How can a small protein grip a helical surface where oily side chains lie among charged ones? It has to cover the hydrophobic groups while leaving the polar ones either a partner or access to water. That is the problem posed by this site on an ArsR family transcriptional regulator from Neisseriaceae.

Target sequence: MEKPYLSNLLKLIAQPERMALLFALLEGDRNVNELAQALDLPATIVSTHLAKLRAEGIVEYTRYHRIIEYRLISEDAAEILYTLRRLSSRTEN

Starting minibinder, 92 residues: QHHLSYKFFEVVVKLINLIIKFFEEKKKGDEAGAAEAKRQVEELKAKYGEEDPELAALIDAFEGKAADAEDPDEASEKMLLRVLTFAKREAQ

Predicted starting complex, target first:
């Protein structure tokens, strides 16, 4: 019943829409509408991705008055995302 | 030329997704799905392997584990760790 940890983590991260969403959260906590606008995705799609990521322990939310903000909580996911972002940013010579 | 690391990022992400797909299809017994994922990994080697011998070696290691993996979950974990180690070196 044990699933491979790294394979599962990378499957969650490497999906294109989820990767973009996680890069946005790496920059700071965001609510669903902020993420949907930044990624040009329907809020329902963003909510579905966030629910999946939360179920897997990658993100969590806090309630801030009437706003729900998501934050990236997995240290392993953050490290992988930083590595991938460094690779991406090297194209800016 | 100056966009090499950007293309490299895309290749690394694609390689990760293909390795995951291959071992998941193997575990399910879907030989056609596994073969298609493996074929796409081989295309990456054909396309980028000459200019990036470390990438070629990484793909060779994947093909060795793909051929002889007794435990697909263990093989996947080890191979993905190698890809991340490779990516960390390139990101430095």
């Amino acid at each position: 019943m044990e699933k491979p940890y790294l394979s599962n983590l990378l499957k969650l991260i490497a999906q294109p829409e989820r990767m973009a969403l996680l890069f946005a959260l790496l920059e700071g906590d965001r609510n669903v509408n902020e993420l949907a606008q930044a990624l040009d995705l329907p809020a329902t799609i963003v909510s579905t991705h966030l629910a999946k990521l939360r179920a897997e322990g990658i993100v969590e939310y806090t309630r801030y008055h009437r706003i729900i903000e998501y934050r990236l909580i997995s240290e392993d996911a953050a490290e992988i995302l930083y590595t991938l972002r460094r690779l991406s940013s090297r194209t800016e010579n | 030329q100056h966009h090499l690391s950007y293309k490299f990022f895309e290749v690394v992400v694609k390689l990760i997704n293909l390795i995951i797909k291959f071992f998941e299809e193997k575990k399910k017994g879907d030989e056609a799905g596994a073969a298609e994922a493996k074929r796409q990994v081989e295309e990456l080697k054909a396309k980028y392997g000459e200019e990036d011998p470390e990438l070629a070696a990484l793909i060779d290691a994947f093909e060795g584990k793909a051929a002889d993996a007794e435990d697909p979950d263990e093989a996947s974990e080890k191979m993905l760790l190698r890809v991340l180690t490779f990516a960390k070196r390139e990101a430095q």

All structures and binding effects here are predicted by computation, not measured. Each trial ranks a variant against the incumbent, the best design so far, and substitutions are always in the binder.

## Trial 1: positions 20 and 73

What happens with I20N and D73Y? The pair is predicted to impair binding severely. In the incumbent, I20 on binder helix 1 lies against target L10 and K11, while D73 on helix 4 meets target P4. The variant cannot be placed reliably. Polar asparagine may suit a leucine neighbor poorly, but the bulky tyrosine could also be responsible.

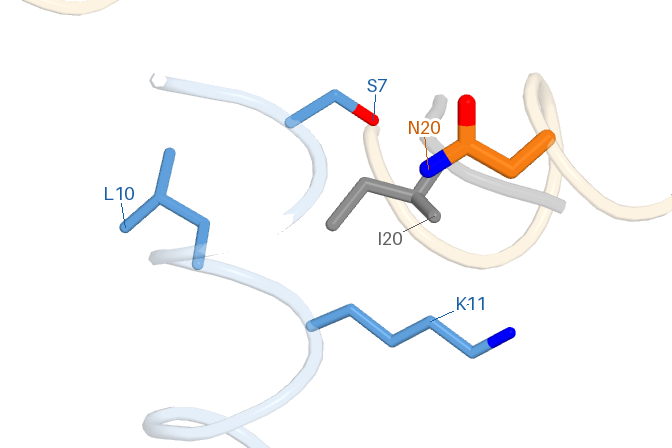
I20N overlaid on the incumbent's pose, with the old side chain gray, the new one orange, and target S7, L10 and K11 blue. Dashes in these pictures mark polar contacts in a single prediction; the text follows the consensus of the predictions, so the two can differ.

## Trial 2: positions 76 and 77

How do S76T and E77M fare? This variant is expected to be a much weaker binder. Binder S76 only grazes target S7, but E77 hydrogen-bonds to the backbone of target Y5, L6 and S7. Methionine cannot replace that carboxylate, a plausible cause, although the new contacts are uncertain and threonine's share is unknown.

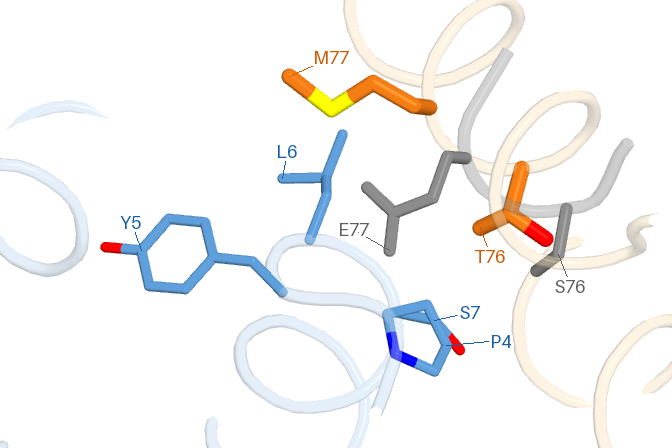
E77M and S76T overlaid on the incumbent's pose, beside target P4, Y5, L6 and S7.

## Trial 3: position 91

What does A91D do alone? It is computed to be unfavorable. Binder A91, late in helix 4, rests against target L87. No dependable pose emerges for the variant, but a charge beside that leucine would probably lose water without gaining a partner.

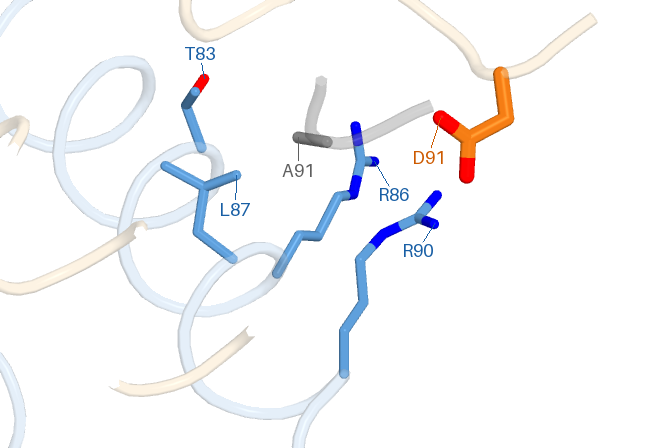
A91D overlaid on the incumbent's pose, near target T83, R86, L87 and R90.

## Trial 4: positions 81 and 90

Do L81F and E90D matter? Together they are predicted to weaken binding. On binder helix 4, L81 brushes target L6, and E90 brushes target L87 and R90. With the variant's placement unresolved, these light contacts do not explain the loss.

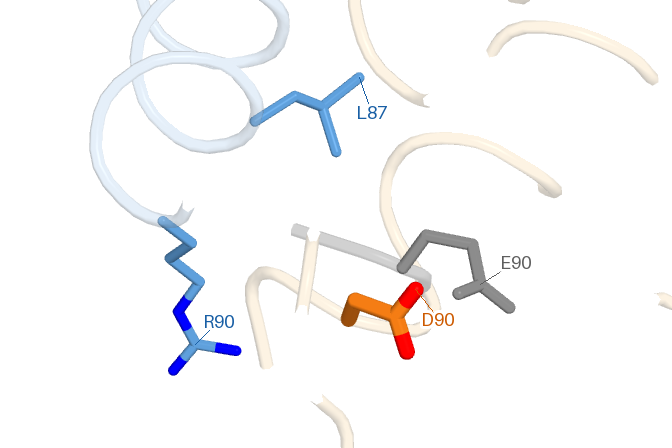
E90D with target L87 and R90.

## Trial 5: positions 9 and 20

What follows from F9N with I20L? The variant is predicted to bind far more weakly. Binder F9, on helix 1, nestles among target M19, L84, L87 and S88. Small, polar asparagine seems ill suited to this mostly oily patch, but there is no trustworthy pose, and I20L may contribute.

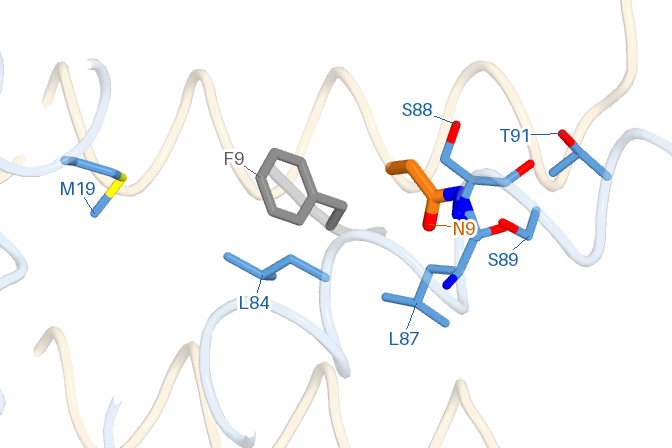
F9N with target M19, L84, L87, S88, S89 and T91.

## Trial 6: positions 13 and 20

What about two aromatic substitutions, V13Y and I20W? They are computed to be highly unfavorable. Binder V13 touches target M19, and I20 touches target L10 and K11. Either ring might crowd the interface, though the variant's arrangement is too uncertain to tell.

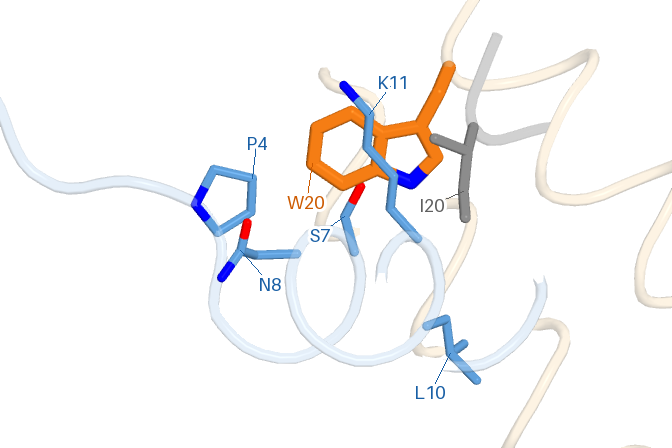
I20W overlaid on the incumbent's pose, near target P4, S7, N8, L10 and K11.

## Trial 7: position 77

How does the charge reversal E77R turn out? It is predicted to weaken binding greatly, leaving no convincing pose. Binder E77 meets the first turn of a target helix, where exposed backbone NH groups welcome a negatively charged acceptor. Neither arginine nor the earlier methionine offers one, which suggests that capping this helix is important.

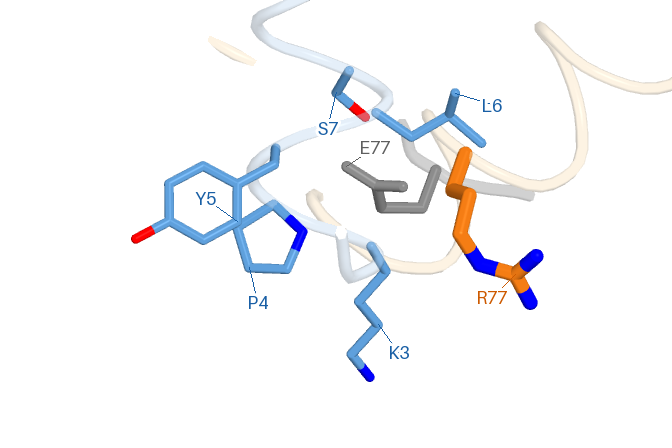
E77R with target K3, P4, Y5, L6 and S7.

## Trial 8: positions 1 and 7

What comes of Q1N and K7D? The pair is predicted to improve binding, and both enter the incumbent. They lie in the binder's opening loop. Q1 has no lasting target contact, N1 just reaches target R90, and position 7 holds no steady contact before or after. So little changes that the contacts cannot explain the gain.

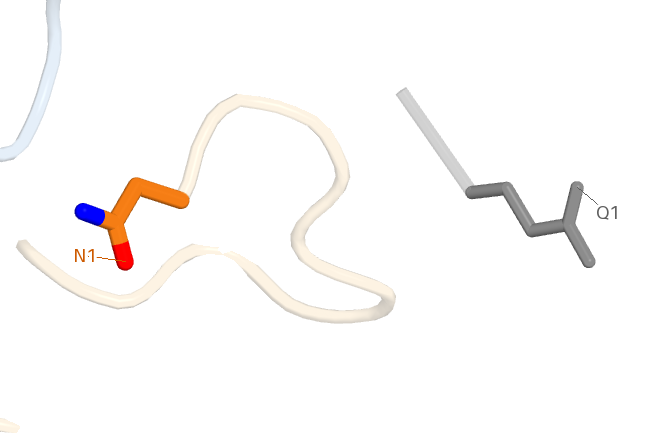
Q1N with the old binder overlaid on the new pose and no target residue close enough to draw.

## Trial 9: positions 9 and 80

How does the incumbent respond to F9L and L80P? A much weaker binder is expected, and its pose is unresolved. Binder F9 now reaches target F23 as well, while L80 on helix 4 covers target L6, S7 and L10. Leucine may underfill the ring's place, and proline may distort the helix; their effects cannot be separated.

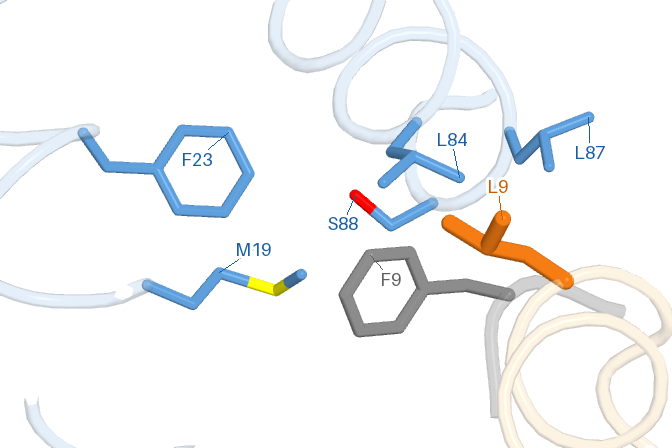
F9L overlaid on the incumbent's pose, among target M19, F23, L84, L87 and S88.

## Trial 10: positions 1 and 20

Where do N1W and I20M lead? They are predicted to impair binding sharply, with no reliable placement. Binder N1 only skims target R90, so suspicion falls more naturally on losing the compact I20 beside target L10 and K11. Still, position 20 has not been changed alone.

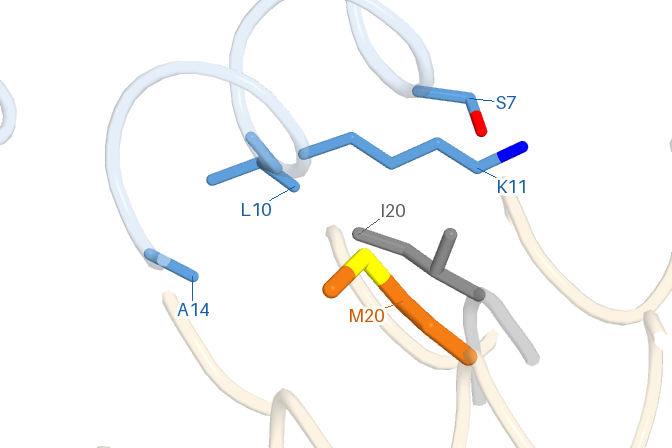
I20M with target S7, L10, K11 and A14.

## Trial 11: positions 4 and 78

What is the effect of L4K and K78E? This variant is predicted to bind more tightly and becomes the incumbent. Binder loop residue L4 has a glancing contact with target R90 that lysine does not maintain. Position 78, on helix 4, has no persistent target contact in either form. The interface offers no clear explanation.

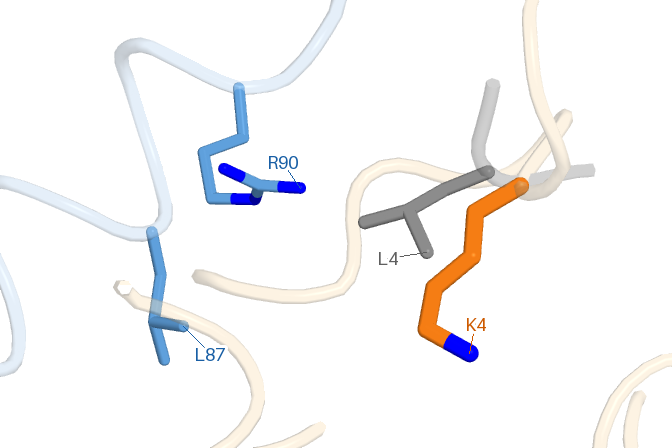
L4K with target L87 and R90.

## Trial 12: position 13

Does the single extra carbon of V13I register? It is computed to be unfavorable. The side chain trades target M19 for target L84. Binder F9 loses target M19 and F23, and binder N17 loses its hydrogen bond to the backbone of target A14, although binder A91 gains target L87. The added bulk appears to unsettle its neighbors on helix 1.

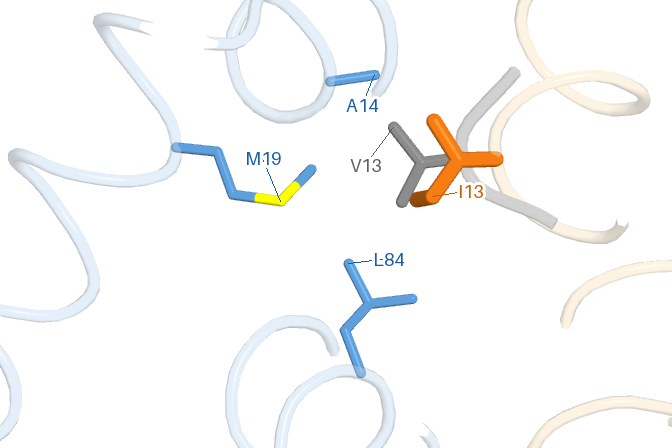
V13I with target A14, M19 and L84.

## Trial 13: positions 16 and 80

What do two methionines, I16M and L80M, bring? The design is predicted to bind much more weakly. Both positions keep their partners: target L10 for position 16 on helix 1, and target L6, S7 and L10 for position 80. Elsewhere, packing is lost between binder N17 and target A14, and between binder E77 and target Y5. Longer, more flexible chains may reach the same residues yet fit less well.

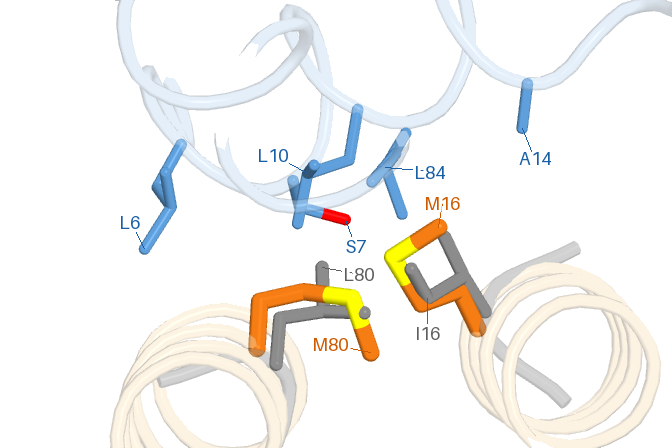
L80M and I16M with target L6, S7, L10, A14 and L84.

## Trial 14: position 9

How does F9I behave by itself? It is predicted to weaken binding substantially. Isoleucine keeps target L84 and S88 but gives up M19, F23 and L87. Binder V12 also loses target L87, while binder A91 picks it up. Hydrophobicity alone seems insufficient here; the patch probably needs the ring's reach and breadth.

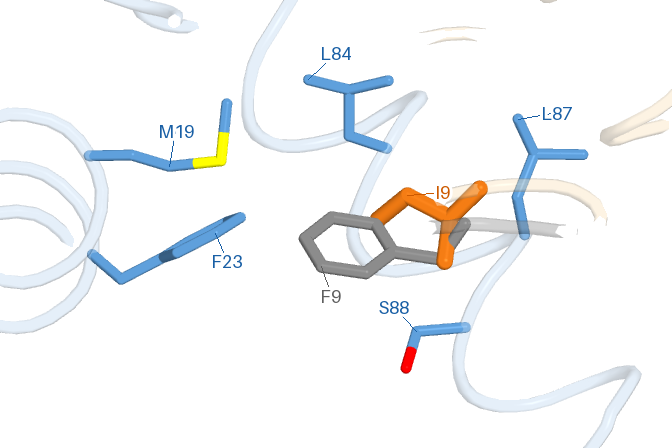
F9I with target M19, F23, L84, L87 and S88.

## Trial 15: positions 84 and 87

What results from L84I and A87V on helix 4? The variant is expected to be a weaker binder. Binder position 84 leaves target L6 and I80 for L10. Binder A87 scarcely meets target T83 and L87, whereas valine presses against both and against target L84. Meanwhile, a backbone hydrogen bond between binder A91 and target R86 disappears. The added packing apparently fails to repay the losses.

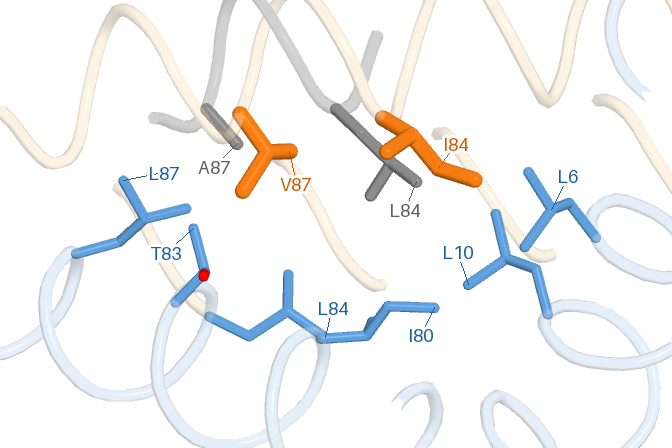
L84I and A87V with target L6, L10, I80, T83, L84 and L87.

## Trial 16: positions 9 and 80

And F9K with L80I? The combination is computed to be strongly unfavorable, and yields no credible pose. Lysine would bring charge to the oily patch around target M19 and F23, while isoleucine's branching could alter the fit against target L6, S7 and L10. Either may contribute.

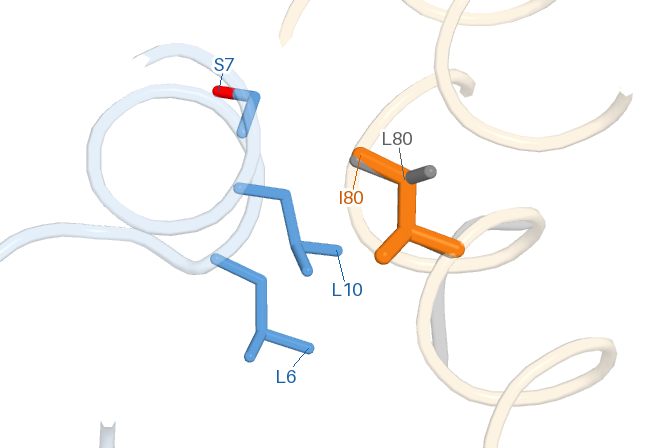
L80I overlaid on the incumbent's pose, beside target L6, S7 and L10.

## Trial 17: position 8

What does exchanging a ring for leucine do in F8L? It is predicted to strengthen binding greatly, and is carried forward. Both side chains, on binder helix 1, lean on target L87. Leucine may fit there more comfortably or favor the helix, but the unchanged contact does not reveal why.

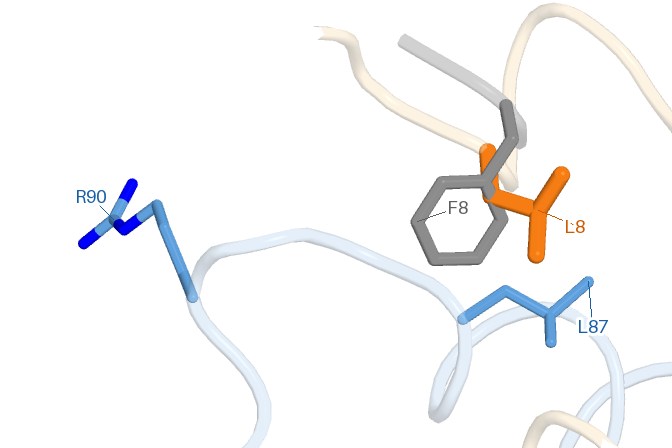
F8L with target L87 and R90.

## The resulting design

The best design carries Q1N, L4K, K7D, F8L and K78E, and is predicted to bind far more tightly than the start.

Final sequence: NHHKSYDLFEVVVKLINLIIKFFEEKKKGDEAGAAEAKRQVEELKAKYGEEDPELAALIDAFEGKAADAEDPDEASEEMLLRVLTFAKREAQ

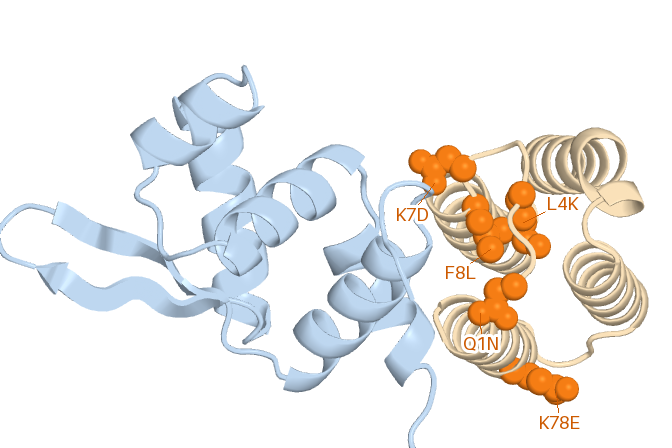
The final complex, with the target pale blue, the binder pale orange, and side chains that differ from the start as orange spheres.

## What this target wants

The predictions favor a closely fitted hydrophobic face on binder helices 1 and 4. On helix 1, they prefer phenylalanine at 9, spanning target M19, F23, L84, L87 and S88, but leucine at 8, which joins binder V12 against target L87. Valine suits position 13 better than isoleucine. Binder I16, I20, L80 and L84 cover the area around target L6 and L10 and appear worth keeping, although they were changed only in paired substitutions.

Among polar groups, the predictions favor glutamate at 77 to cap the target helix. Modelled salt bridges from binder E24 to target K11 and binder K88 to target E79, plus binder N17's hydrogen bond to target A14, are present but not directly tested.

The predictions argue against removing the ring at 9 or the carboxylate at 77, enlarging position 13, or putting aspartate at 91. They also suggest caution with seemingly conservative hydrophobic swaps, since shape appears to matter as well as oiliness.